# Nanobody replacements against a GYD domain-containing protein

The target is a GYD domain-containing protein from a Chloroflexota bacterium.

Target sequence: MAYFLIQATYKPESWANQIEDPRSVEDRIRPAIQALGGRLDSAYYAFGEADVVAIAEFPSNDSAGAFSVMVTAAGAVKSVKTTPLMTVNEGMEMMKKAGKSAGKYKAPLSAQKVTSG

Starting nanobody, numbered sequentially rather than by an antibody scheme: QVQLQESGGGLVQPGGSLRLSCSASGSTYSFNFMGWYRQALGKQRELVANIALGGSTYYIDSVKGRFTISRDNAKNMVYLQMNSLKPEDTAVYFCNALRVIRGRPFDFEQYWGQGTQVTVSS

Co-folded model of the target and the binder:
């Protein structure tokens, strides 16, 4: 299971439909996330560039992608953006890995500064 | 009125097999997803397997390789073949059907069966 940040922007028609039948956004999206093997962690209305921001776990990138495509194909959103996340512990392991390798990495000399040739 | 009816549950020895069936009546359309959830005593209901209208499947890790989900879209049926059953598979199994409402991508019609008991004796 991996975490994903999901940001969606609704079309005006979708807002109109939601006003007529208001329900929890969590209840609206949780069944589809579960059907793809995922788990909804949290969801919020944002009212900025995105209208809804959610964090969900999915078993794989293709499961998270399938959710995004299904939401898009349903025709109610202008856009959906899905960003894979790392936990803080995963980020710490990433830093340890980078640290073990940093002493062996030498940045290449600038190729654009070949002036002594 | 959409109604889901499970069948095929029962008592079985460890290593045995069962096949669950679920029929959806009262609908003239196919569901975007049909699947099986289970609830063991004292635990929350969990997804076991799901199958999309196009045939794509999902299984939780604990049942992969042992369980097979399939569906018959013309009959609005979903099946779960359960092989190599373990005592840990003991639970009430619920059929689930999910329909996406077009134009409202975060809105779904969801239906549940009454459940069928599967008991794997240890």

All structures and binding effects described here are computed, not measured.

## Y29F + R102P + F106L

Binder Y29 in CDR1 has no stable target contact. In CDR3, R102 grazes target A73 and A74, and F106 packs against target A8, Y10, I29, F67 and V71. Owing to these replacements, the modelled complex strengthens, and the candidate becomes the running best.

Binder F29 still makes no stable contact, and P102 only brushes target A74. L106 trades target F67 for V25 and V52, and its backbone hydrogen-bonds to target R28, as does that of binder P105. Binder D107 loses its salt bridge to that arginine. Leucine may fit the hydrophobic pocket better, but no replacement is isolated.

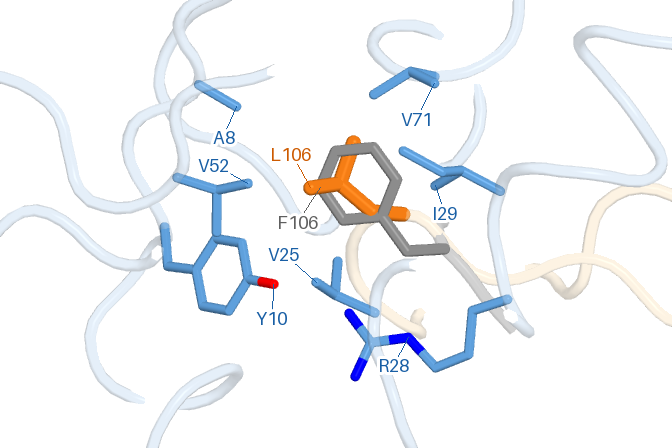
F106L with target A8, Y10, V25, R28, I29, V52 and V71, showing the old side chain in gray, the new in orange and target residues in blue. These views use one predicted model apiece and draw its polar contacts as dashes; the text follows the consensus of the predictions, so the two can differ.

## R104Q + P105R + F108W

In CDR3, R104 forms a salt bridge with target D21, P105 rests on target Y10, S14, Q18 and A76, and F108 covers target A32, F67, M70 and V71. Introducing these replacements gives a large decline in predicted binding.

Q104 lies against target E13 instead, R105 only skims target N17 and A76, and W108 retains just A32 and M70 of the target patch. Binder D107 regains its bridge to target R28, but the lost packing and D21 pairing probably outweigh it.

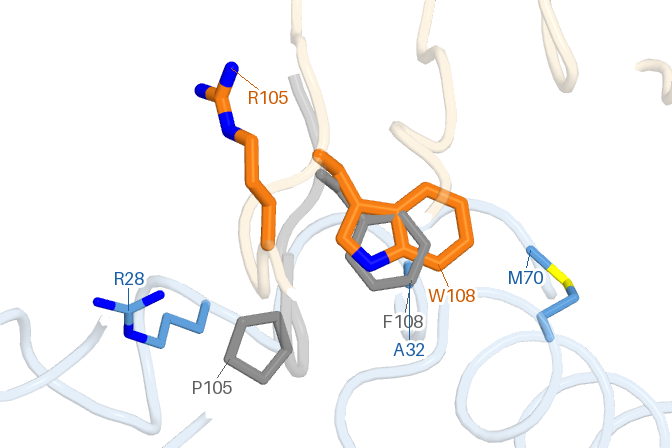
P105R + F108W with target R28, A32 and M70, the old binder laid onto the new pose.

## F33L

Binder F33 in CDR1 packs against the helical target residues A35, L36 and M70. The replacement appears to help predicted binding greatly, and this candidate becomes the running best.

L33 keeps the same partners. Binder V100 gains target A74, while binder F108 loses target V71. The smaller hydrophobic side chain may let the surfaces settle together, although the contacts hardly explain so large a gain.

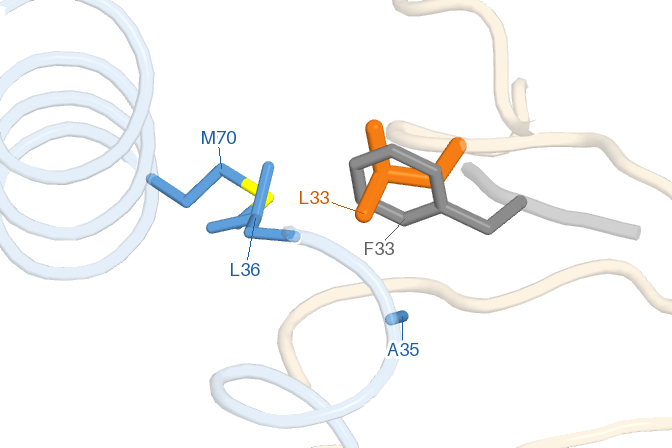
F33L with target A35, L36 and M70.

## D107E

Binder D107 in CDR3 forms a salt bridge with target R23 and lies against target R28. In the D107E variant, the predicted association is weaker than in the running best.

E107 preserves both interactions, but neighbouring L106 loses target V25. The extra methylene may displace the loop, which suggests that length matters as well as charge.

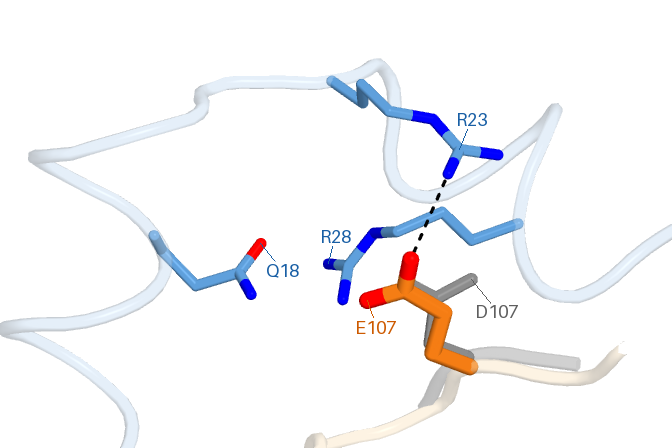
D107E with target Q18, R23 and R28.

## P105Y

Binder P105 packs against target Y10, S14, Q18 and A76, and its backbone hydrogen-bonds to target R28. With P105Y, predicted binding weakens sharply.

No reliable binding arrangement emerges. Proline is compact and restrains the backbone, so tyrosine may both crowd the site and loosen CDR3, consistent with the poor packing of arginine here.

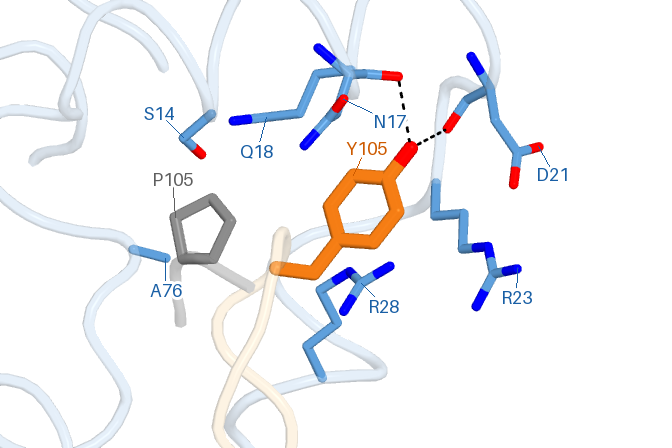
P105Y with target S14, N17, Q18, D21, R23, R28 and A76.

## T28I + V100I + L106F

Binder T28 in CDR1 has no persistent contact, V100 in CDR3 touches target A74, and L106 fills the pocket lined by target A8, Y10, V25, I29, V52 and V71. Following these replacements, the binder is expected to bind far less tightly.

Its placement on the target is uncertain. Added bulk at 100 and 106 could crowd the interface, but the starting design accommodates F106, and the cause remains unresolved.

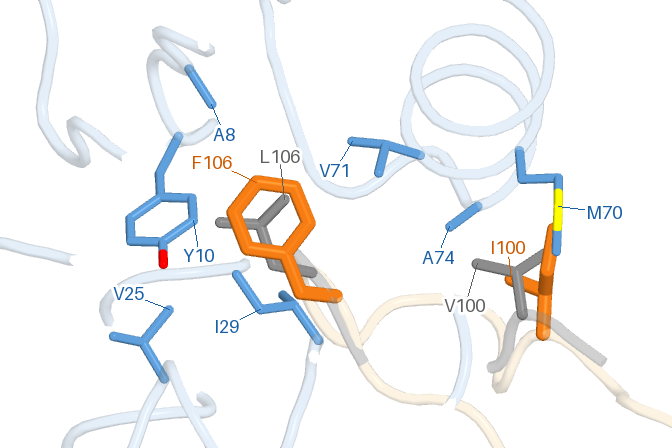
L106F + V100I with target A8, Y10, V25, I29, M70, V71 and A74.

## L33V + L98F + G103Y

Binder L33 contacts target A35, L36 and M70. In CDR3, L98 sits on target P31 and A32, and G103 makes a backbone-to-backbone hydrogen bond with target A74. Owing to these replacements, the computed complex weakens greatly.

No dependable structure results. Valine may be too short, phenylalanine too large against the helix, or tyrosine unable to adopt glycine's backbone shape; the candidate cannot distinguish these explanations.

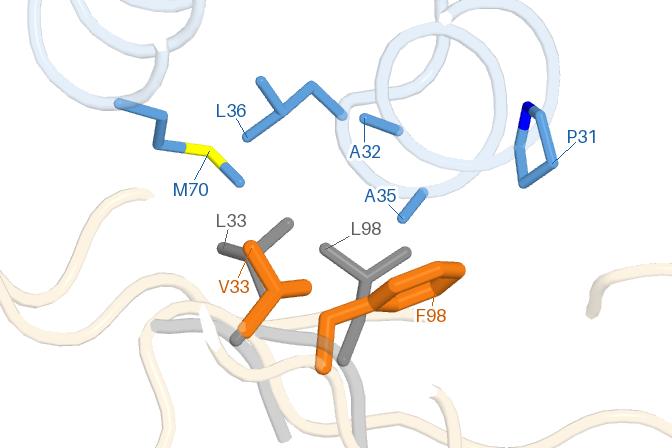
L98F + L33V with target P31, A32, A35, L36 and M70.

## N32V + N50R + P102L

Binder N32 in CDR1 touches target M70, N50 in CDR2 packs on target A35 and hydrogen-bonds to its backbone, and P102 grazes target A74. Introducing this set brings a steep decline in predicted binding.

The binder finds no well-defined position. A long, charged arginine may fit poorly where asparagine meets the helix backbone, though either other replacement could contribute.

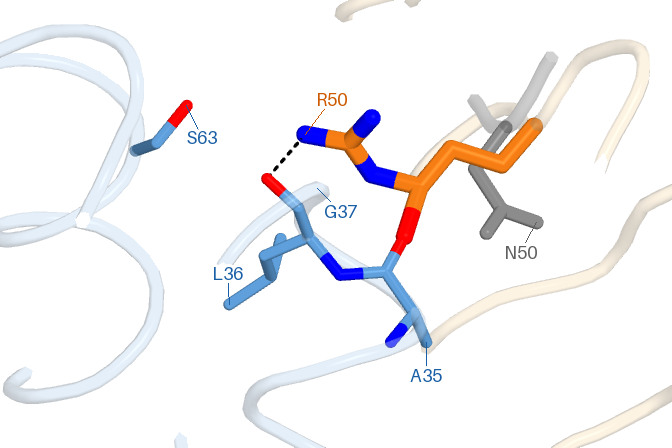
N50R with target A35, L36, G37 and S63.

## P102R + R104G + L106F

Binder P102 brushes target A74, R104 pairs with target D21 near the like-charged R23, and L106 occupies the hydrophobic pocket. The combination appears to hurt predicted binding severely.

The modelled placement is unreliable. R102 and F106 both restore starting residues, whereas G104 removes the charge that pairs with target D21 and adds flexibility. It is a plausible cause, but is not tested alone.

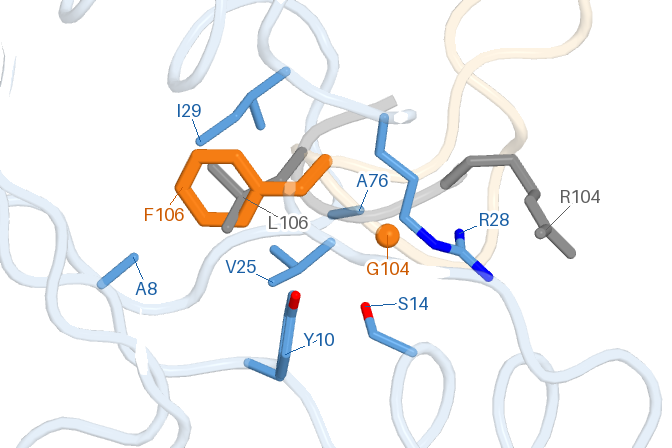
L106F + R104G with target A8, Y10, S14, V25, R28, I29 and A76.

## P102M

Binder P102 lies at the interface edge, in marginal contact with target A74. In the P102M variant, the predicted association is much weaker than in the running best.

No credible bound arrangement is obtained. Losing so light a contact does not explain the result.

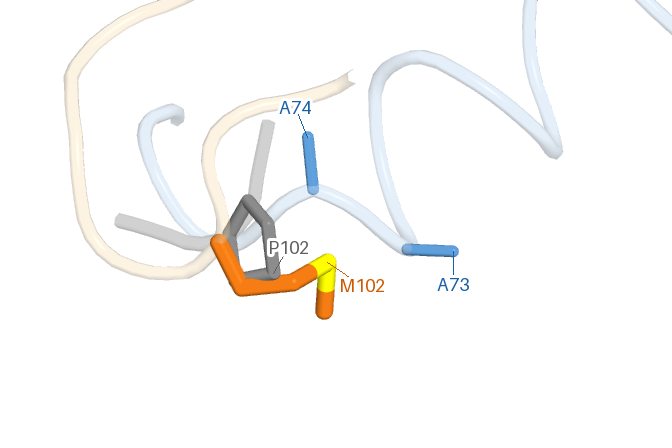
P102M with target A73 and A74.

## Q110V

Binder Q110, late in CDR3, packs against target P31. With Q110V, modelled binding weakens greatly.

V110 still touches P31, but contacts shift elsewhere. Binder Y37 gains a hydrogen bond to the target A35 backbone, and binder L98 moves from target P31 to M70. Binder L33 loses target M70, and binder Y58 loses target G37. The short, branched side chain may seat the nanobody less favourably along the helix.

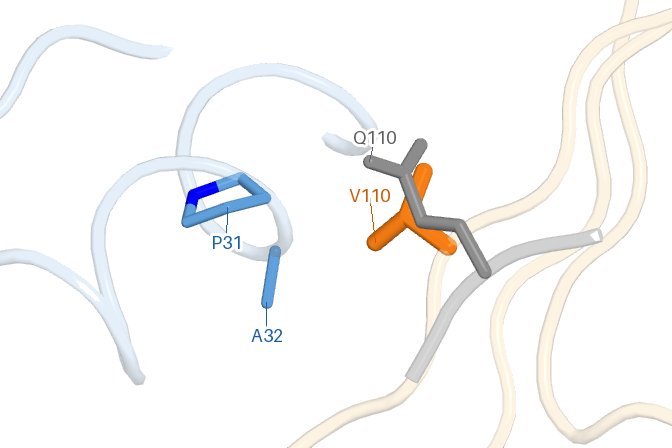
Q110V with target P31 and A32.

## F108E

Binder F108 covers target I29, A32, F67 and M70. Following F108E, the binder is predicted to hold the target far less tightly.

No trustworthy complex is modelled. Glutamate probably gives up the ring's packing and places a charge against a nonpolar patch, where shedding water is costly.

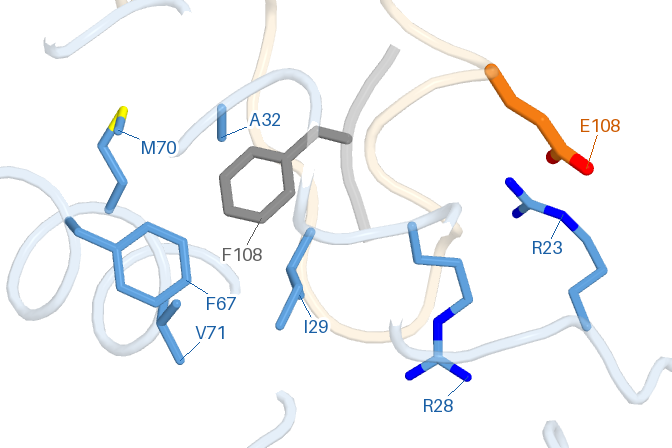
F108E with target R23, R28, I29, A32, F67, M70 and V71, the variant laid onto the earlier design's pose.

## N50W + L106D + Q110M

Binder N50 hydrogen-bonds to the target A35 backbone, L106 fills the hydrophobic pocket, and Q110 rests on target P31. Owing to these replacements, the predicted complex weakens greatly.

W50 hydrogen-bonds to the target L36 backbone and packs on target L36, S63 and A66, while M110 keeps target P31. D106 forms a hydrogen bond with target Y10 and a salt bridge with target R28, but abandons the aliphatic pocket lining. Binder G103 also loses its bond to target A74. The new polar contacts seemingly cannot repay these losses, though individual effects are unknown.

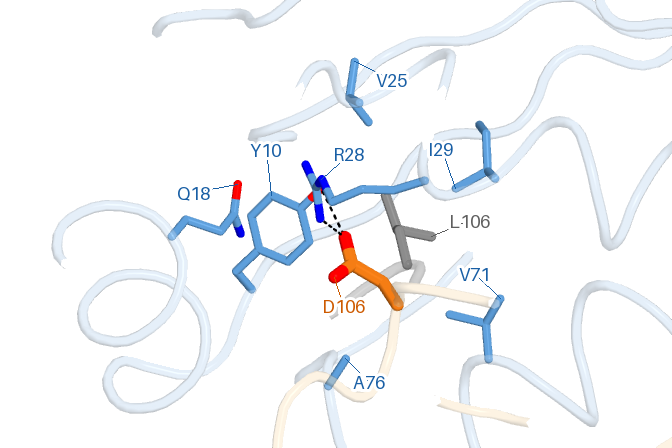
L106D with target Y10, Q18, V25, R28, I29, V71 and A76.

## P102K

Binder P102 makes only glancing contact with target A74. Introducing P102K gives essentially no shift in predicted binding, and the running best is retained.

K102 lightly touches target A73 and A74, probably leaving its charge in water. Proline's rigidity is thus not essential here, and the contacts do not explain why methionine fares so much worse.

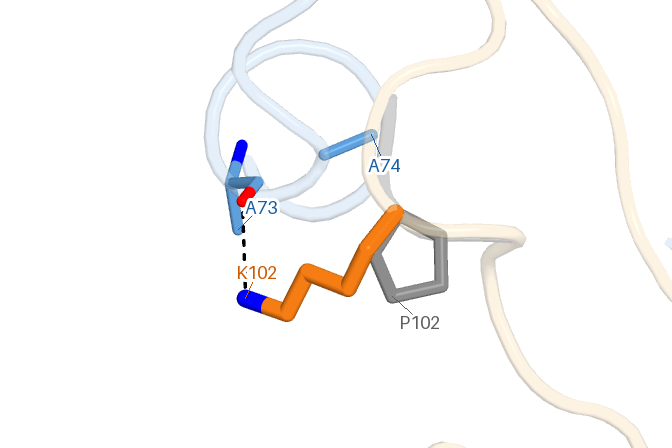
P102K with target A73 and A74.

## R104T

Binder R104 forms a salt bridge with target D21 while lying close to target R23. The replacement appears to hurt computed binding severely.

T104 merely grazes target A74 and A76. Binder L106 loses target V25 and its backbone bond to target R28, and binder L33 loses target A35. The bridge probably helps anchor CDR3 despite the nearby positive charge, consistent with the declines in candidates carrying glutamine or glycine here.

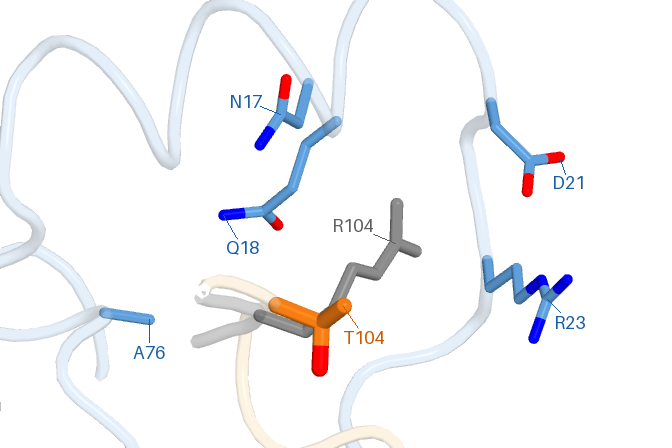
R104T with target N17, Q18, D21, R23 and A76.

## N32Y

Binder N32 packs against target M70. In the N32Y variant, the predicted association is about as strong as in the running best, which is retained.

Y32 makes no lasting target contact, and binder L33 also loses target M70. These particular contacts therefore seem to contribute little.

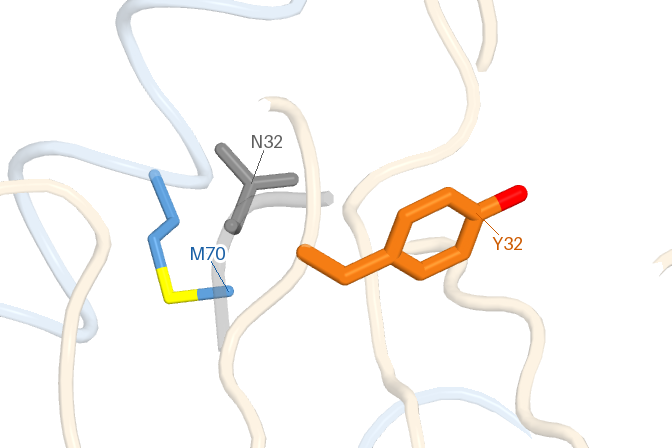
N32Y with target M70.

## Overall best design

The best design carries Y29F + F33L + R102P + F106L. Its interface is modelled with confidence, and its predicted binding is far better than that of the starting nanobody.

Final sequence: QVQLQESGGGLVQPGGSLRLSCSASGSTFSFNLMGWYRQALGKQRELVANIALGGSTYYIDSVKGRFTISRDNAKNMVYLQMNSLKPEDTAVYFCNALRVIPGRPLDFEQYWGQGTQVTVSS

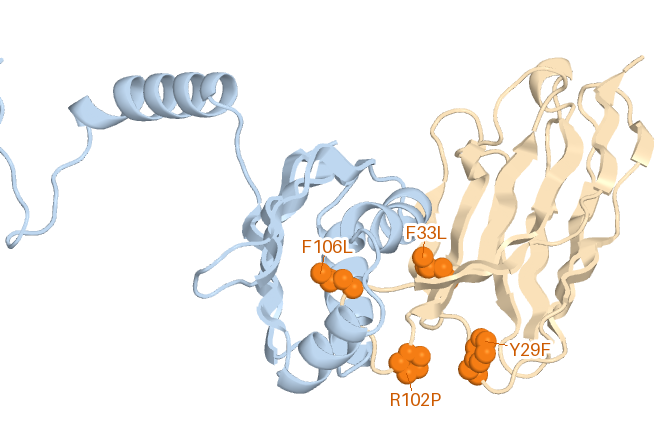
The whole final complex, with the target in pale blue, the binder in pale orange and side chains that differ from the start as orange spheres.

## What the predictions favor

CDR3 carries most of the interface. The predictions favor a hydrophobic residue at binder 106, leucine in the best design, for the pocket around target Y10, V25, I29 and V71. Around it they favor arginine at 104 for target D21, proline at 105, aspartate at 107 for target R23, and phenylalanine at 108 for the patch around target F67 and M70.

Along the target helix from P31 to L36, they favor leucine over phenylalanine at binder 33 and glutamine over valine at 110. Binder N50, L98 and G103 also make contacts, but are changed only in combination. Position 32 tolerates tyrosine, and 102 tolerates lysine but not methionine.

The changes to avoid are charges on the hydrophobic patches, bulk at 105, a longer acid at 107 and loss of the salt bridge at 104.